# Designing a minibinder against tRNA (guanine-N(7)-)-methyltransferase

The target is a bacterial tRNA (guanine-N(7)-)-methyltransferase.

Target sequence: MQTMNHKEFPFQFESTKKILLFPENETRFKGDVLEIGPGRGDVLFGLAKSNPTKRFVAIEIGKKRFYKLKERIPKRGLNNILLFGGNARIVLPFYFKEEGSFETIMVLFPDPWPKGRHAFRRLLSVEFITLLSFHLKKRGHLIMASDDKNYIDWVLENMTKISGFKNTMHPETFSQRIEELSESYFENKWKKLGRTNYFLKYEKI

Starting binder sequence: MIKFDFEELTKKHPELIDFFFELSEALDEYLDKQVDENGMDDDQFDKLVKKIYEKIKDMSYEELKELYKELKK

Folding the sequences together gives this model.
Amino acid sequence: MQTMNHKEFPFQFESTKKILLFPENETRFKGDVLEIGPGRGDVLFGLAKSNPTKRFVAIEIGKKRFYKLKERIPKRGLNNILLFGGNARIVLPFYFKEEGSFETIMVLFPDPWPKGRHAFRRLLSVEFITLLSFHLKKRGHLIMASDDKNYIDWVLENMTKISGFKNTMHPETFSQRIEELSESYFENKWKKLGRTNYFLKYEKI
Amino acid sequence: MIKFDFEELTKKHPELIDFFFELSEALDEYLDKQVDENGMDDDQFDKLVKKIYEKIKDMSYEELKELYKELKK
Repeated sequence: MQTMNHKEFPFQFESTKKILLFPENETRFKGDVLEIGPGRGDVLFGLAKSNPTKRFVAIEIGKKRFYKLKERIPKRGLNNILLFGGNARIVLPFYFKEEGSFETIMVLFPDPWPKGRHAFRRLLSVEFITLLSFHLKKRGHLIMASDDKNYIDWVLENMTKISGFKNTMHPETFSQRIEELSESYFENKWKKLGRTNYFLKYEKI
Repeated sequence: MIKFDFEELTKKHPELIDFFFELSEALDEYLDKQVDENGMDDDQFDKLVKKIYEKIKDMSYEELKELYKELKK
């Protein structure tokens, strides 16, 4: 059981000079477009098909959904998608070491985790968006979407606490549409709930 | 030469896929326990989470394996 004072990193193990017992060069990757939480892959597959010269990267936290995606990608004849599994806070910095490698990062419809003791599970915290910013190219775009207004309001507040982003979608807060995503894929996928869907697009300055 | 072949990663390092799922689950369970069992206030918890992820982003594979062992205790 941890003590009441959790100001420090709670685990102790030998400090090592990053001894490369593992061939880390074989686990370092690059990409053009990143999607966190692709779900069933409808957006990912559509964009990858429409943009065959771009390299798509997806990180899926759900093990069952990950293995379904792994099976579906080759069946669709797609060869420009790289799929990773696990918590993006761990997986993204492990596999992608370069600052500013992605031109676009998408986080679409993350679990809203309503307020209360589970609020720590909300993905788009200041800390996580700051991590995404490190991986985003200058003039690149961060695209976020939710159908939960409280979640969107929380994300908008978080963005005011992060320097280096310009909101490009609205005069005030949000839009129901994103041009960079294929209009047909995007609108067809979410059209049944379109008037309740909230989309944010920020440019890194 | 940049590799964009998912099967090549799973051939050379199949253990990474399952490891990162296991580590992700173990960390999630640890954090739930801190919320549910230790009576930690929100400020204490936010500081703990921030410290953990700031350390994780710089960890090597060997360090992540040690973290996993600690999380399983």

All structures and outcomes here are computed predictions, untested by experiment.

1. The first design gives the binder aspartate in place of Phe4, tryptophan in place of Phe45, leucine in place of Lys51 and leucine in place of Glu63. Predicted binding strength shrinks sharply relative to the parent sequence, meaning the best binder so far. No reliable complex emerges. In the parent, Phe4 lies against the target's Arg55, Asn80, Ile81 and Leu82. Charging this partly nonpolar contact may be costly, but any of the four mutations could be responsible.

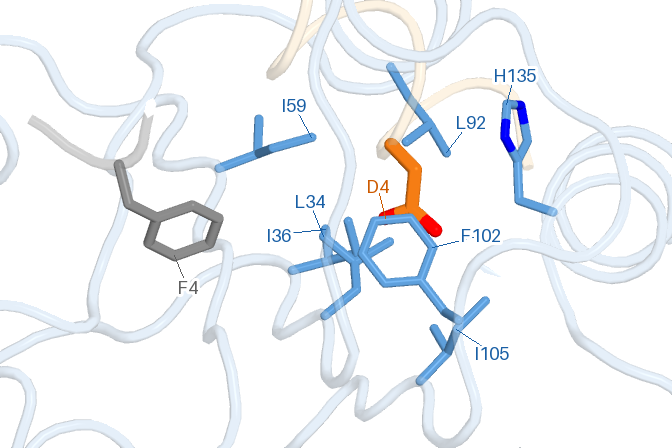
Aspartate in place of Phe4, overlaid on the parent's pose near target residues including Leu34, Ile36 and Ile59, with the old side chain gray, the new one orange and the target's residues blue. These views use one predicted model apiece and draw its polar contacts as dashes; the text goes by what most predictions agree on, which may be fewer bonds.

2. This design has valine in place of Ile2, glutamine in place of Met40, arginine in place of Ile56 and alanine in place of Leu67. It is expected to bind far more weakly than the parent sequence, and its position on the target is uncertain. Ile56, in the binder's third helix, normally meets the target's Ile90, a plausible poor match for charged arginine.

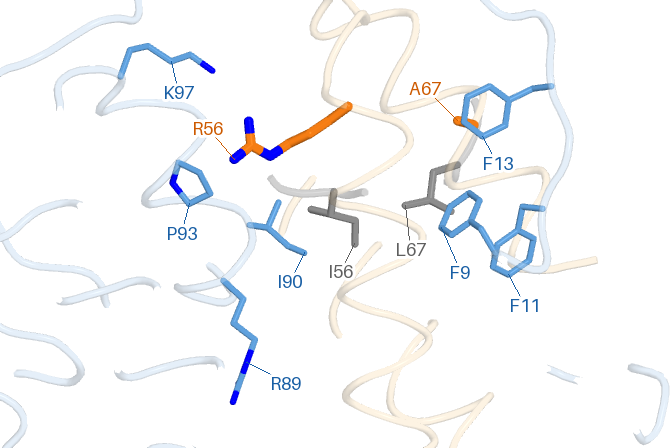
Arginine in place of Ile56 and alanine in place of Leu67, overlaid on the parent's pose near the target's Phe9, Phe11, Phe13 and Ile90.

3. With methionine in place of Phe45, predicted binding is enhanced. Both side chains reach from the third helix to the target's Phe120, but now the binder's Leu31 joins in, while its Asp28 settles against the target's Arg121. Flexible methionine may let these neighbors fit more closely, outweighing a lost hydrogen bond from binder Asp18 to target Tyr67. This design becomes the parent sequence.

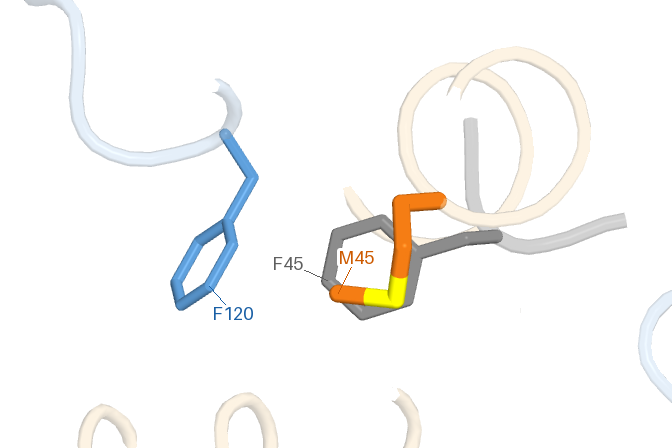
Methionine in place of Phe45, beside the target's Phe120.

4. Next come leucine in place of Phe6, leucine in place of Glu63, methionine in place of Leu67 and tyrosine in place of Glu70. Next to the parent sequence, this design is predicted to bind much worse. The parent's Phe6 touches the target's Phe29, Leu82, Leu83, Phe84 and Tyr95, and its Leu67 and Glu70 touch the target's Phe11. Without a dependable model of the new complex, we cannot tell which change matters.

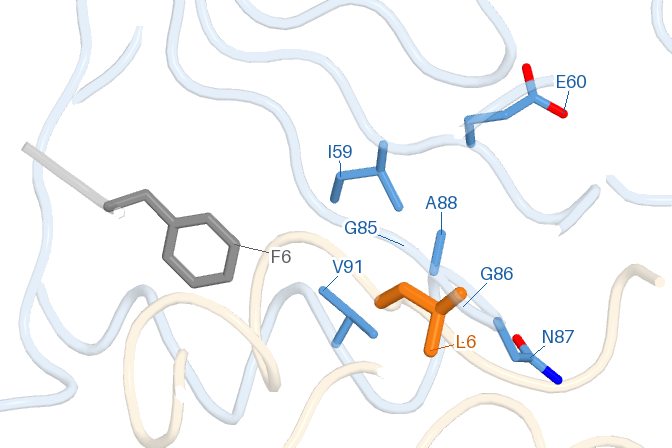
Leucine in place of Phe6, overlaid on the parent's pose near target residues including Ile59, Gly85 and Val91.

5. For the design with phenylalanine in place of Leu9, valine in place of Met40, glutamine in place of Met59 and lysine in place of Glu62, expected binding strength drops steeply. The new ring in the first helix meets the target's Phe29, Phe84 and Tyr95, while the binder's Phe6 loses two of those partners, suggesting competition for space. Gln59 also gives up methionine's contact with the target's Phe9.

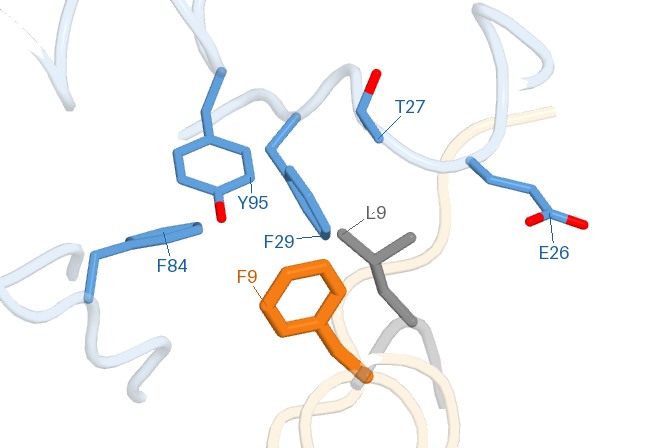
Phenylalanine in place of Leu9, with the target's Glu26, Thr27, Phe29, Phe84 and Tyr95.

6. Here we have isoleucine in place of Leu23, valine in place of Ala26, phenylalanine in place of Met45 and aspartate in place of Glu63. The design is expected to bind much more weakly than the parent sequence. Position 45 reverts to the residue that design 3 improved on. Ile23 still meets the target's Ile90, and Asp63 loses only glancing contacts. Both isoleucine and valine branch close to the backbone, which may strain the second helix.

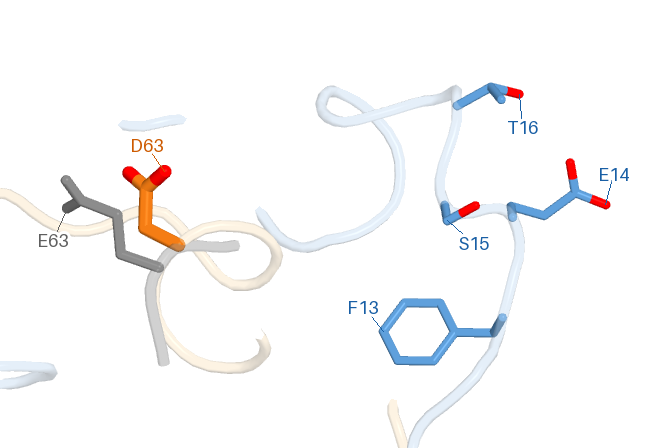
Aspartate in place of Glu63, with the target's Phe13, Glu14, Ser15 and Thr16.

7. With isoleucine in place of Leu31, modelled binding is reduced. Either isomer reaches the target's Phe120, but the binder's Val35, one turn along the second helix, shifts from the target's Arg117 and Phe120 toward His118. The leucine's shape probably helps seat its neighbor, so equal size and hydrophobicity do not guarantee an equal fit.

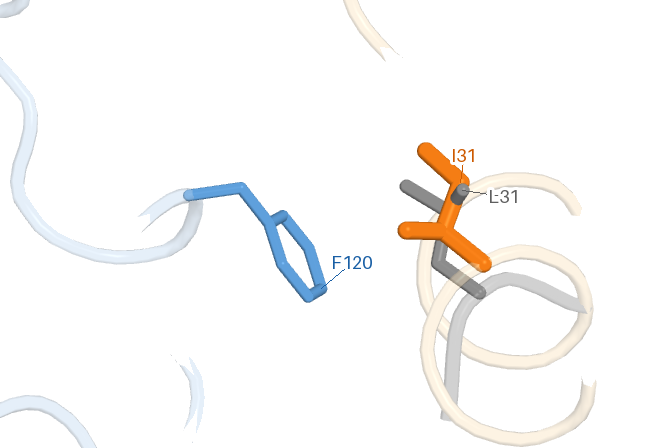
Isoleucine in place of Leu31, beside the target's Phe120.

8. The design with asparagine in place of Lys55 is predicted to bind about as well as the parent sequence, which is retained. Both residues rest on the target's Phe9, so this third-helix position apparently needs neither a positive charge nor a long side chain.

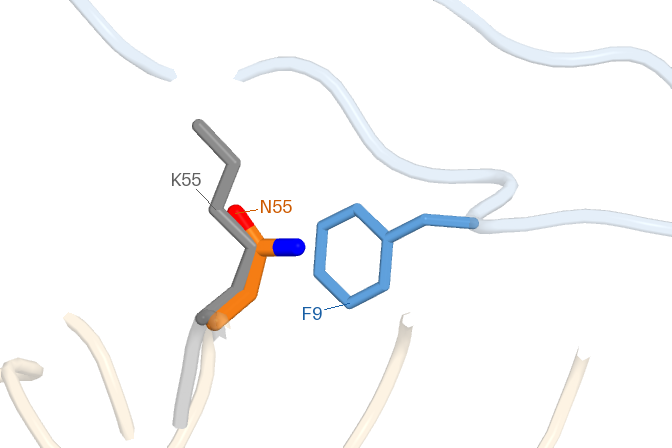
Asparagine in place of Lys55, beside the target's Phe9.

9. For methionine in place of Phe6, leucine in place of Phe21, glutamate in place of Asp32 and phenylalanine in place of Leu71, computed binding strength falls a long way. Met6 keeps only the target's Leu82 and Leu83. Leu21 gains the target's Tyr67 but loses Gly62 and Gly86, where a flat ring can lie close to the backbone. Glu32 adds a salt bridge to the target's Arg117, yet this does not rescue the combination.

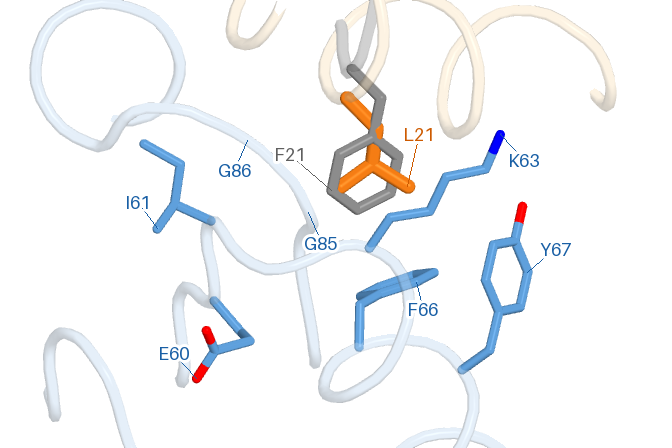
Leucine in place of Phe21, with target residues including Lys63, Phe66, Tyr67, Gly85 and Gly86.

10. This design carries phenylalanine in place of Leu27, leucine in place of Tyr53, isoleucine in place of Glu66 and glutamine in place of Glu70. It is predicted to show weaker binding than the parent sequence. Phe27 makes firmer contact with the target's Ile90, and positions 66 and 70 keep their partners. Leu53 still touches the target's Arg89 but lacks the hydroxyl for tyrosine's hydrogen bond to the target's Asn87, a possible source of the decline.

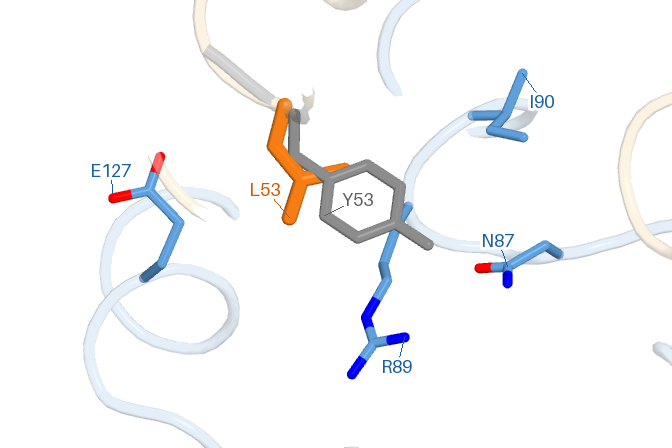
Leucine in place of Tyr53, with the target's Asn87, Arg89, Ile90 and Glu127.

11. With aspartate in place of Phe6, asparagine in place of Asp32, leucine in place of Asp36 and alanine in place of Glu63, predicted binding is maintained, and the parent sequence stays. Positions 32 and 36 lose their salt bridges to the target's Arg121 and Arg117, and position 6 loses its hydrophobic contacts. Compensation may come from Asp6 pairing with the target's Lys70 and the binder's Leu9 reaching the target's Phe84. A ring at position 6 is therefore dispensable, at least in this combination.

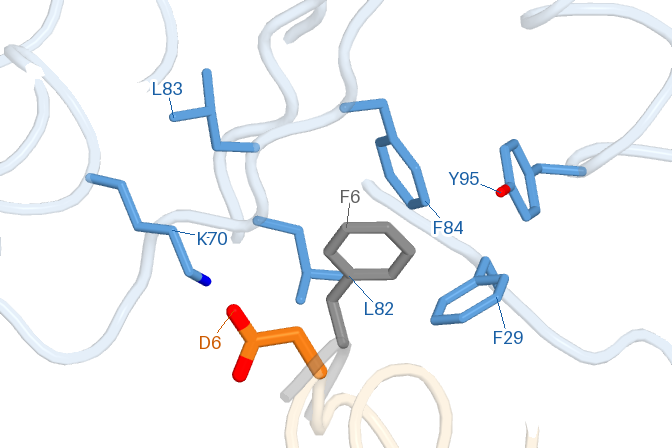
Aspartate in place of Phe6, with target residues including Phe29, Lys70, Phe84 and Tyr95.

12. Now consider glutamate in place of Asp18, valine in place of Leu27, valine in place of Gln34 and glutamine in place of Lys55. Next to the parent sequence, this design is predicted to bind better. Glu18 preserves the salt bridge to the target's Lys63, Val27 sits against the target's Ile90, which leucine only grazed, and Gln55 moves from the target's Phe9 to Phe11. Val34 has no lasting partner, but nearby Asp32 gains the target's Arg117 and Phe120. The second helix may be better seated, although no single mutation can take the credit. All four pass into the new parent sequence.

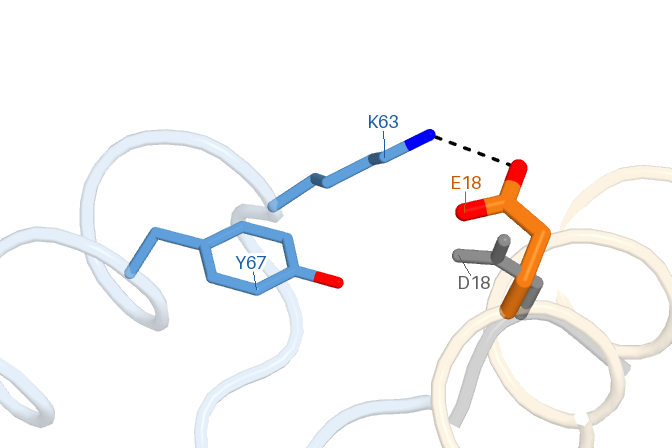
Glutamate in place of Asp18, with the target's Lys63 and Tyr67.

13. For tyrosine in place of Phe21, predicted binding strength shrinks greatly. The ring keeps its partners, adds the target's Ile61 and forms a hydrogen bond to the backbone of the target's Glu60. However, the binder's Phe6 loses the target's Phe29, Phe84 and Tyr95. The local contacts do not explain the decline; perhaps accommodating the hydroxyl shifts the binder or costs more in lost hydration than the bond repays.

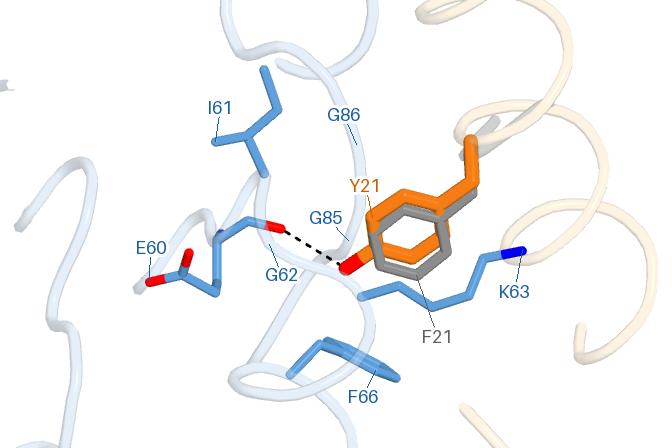
Tyrosine in place of Phe21, with target residues including Glu60, Ile61, Gly62 and Phe66.

14. The design with alanine in place of Phe20 is expected to bind far more weakly than the parent sequence. Phenylalanine projects from the second helix onto the target's Ile90, Val91, Phe94 and Tyr95, whereas alanine only brushes the surface. The binder's Ser24 and Val27 lose contacts too, which suggests that the ring anchors this stretch of helix.

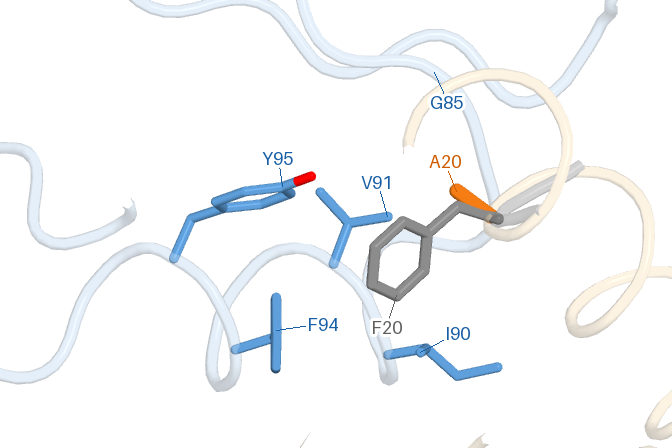
Alanine in place of Phe20, with the target's Gly85, Ile90, Val91, Phe94 and Tyr95.

15. With asparagine in place of Asp5, tyrosine in place of Lys12, leucine in place of Gln55 and glutamate in place of Leu67, computed binding is reduced. Tyr12 forfeits lysine's salt bridge to the target's Glu26, and Leu55 rests on the target's Phe9 instead of Phe11. Charged Glu67 also leaves that Phe11, so both electrostatic and hydrophobic losses may contribute.

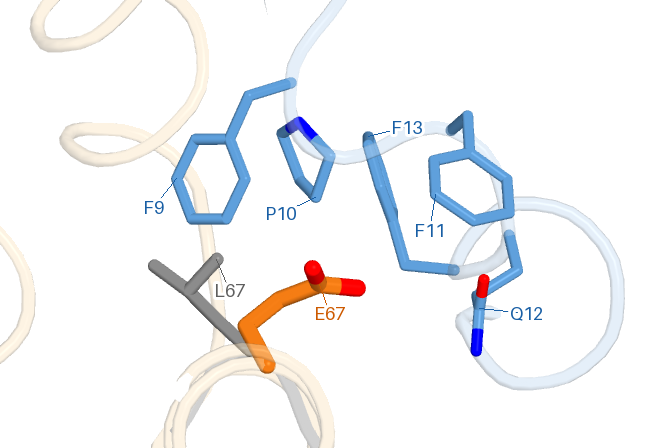
Glutamate in place of Leu67, with the target's Phe9, Pro10, Phe11, Gln12 and Phe13.

The best binder overall is design 12, which combines Met45 with Glu18, Val27, Val34 and Gln55. It has a confidently modelled interface and is predicted to bind far better than the starting sequence.

Final binder sequence: MIKFDFEELTKKHPELIEFFFELSEAVDEYLDKVVDENGMDDDQMDKLVKKIYEQIKDMSYEELKELYKELKK

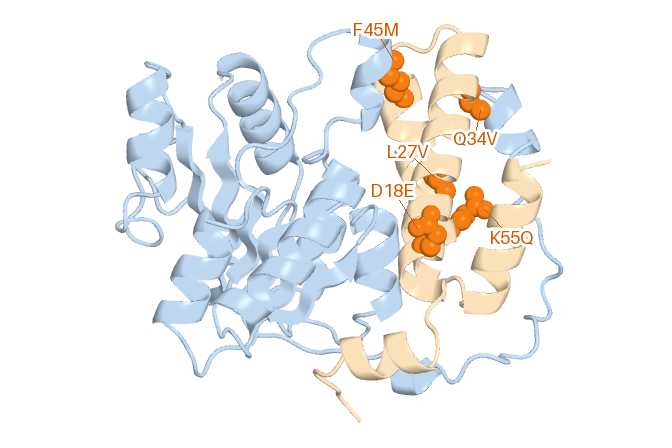
The final complex, with the target pale blue, the binder pale orange and side chains that differ from the start as orange spheres.

The predictions favor an interface centered on the binder's second helix. Position 20 needs a large hydrophobic group against the target's Ile90, Val91, Phe94 and Tyr95, and position 21 does best with phenylalanine against the target's Gly62, Phe66, Gly85 and Gly86. Around the target's Phe120, single mutations favor leucine at 31 and methionine at 45.

With less certainty, because these positions changed only in groups, the predictions favor keeping nonpolar residues at 4, 56 and 67, tyrosine at 53 for the target's Asn87, lysine at 12 for its Glu26 and an acid at 18 for its Lys63. Position 55 accepts neutral polar residues, and Phe6, Asp32 and Asp36 can be replaced together. The clearest choices to avoid are alanine at 20, tyrosine at 21 and isoleucine at 31, since each alone weakens predicted binding.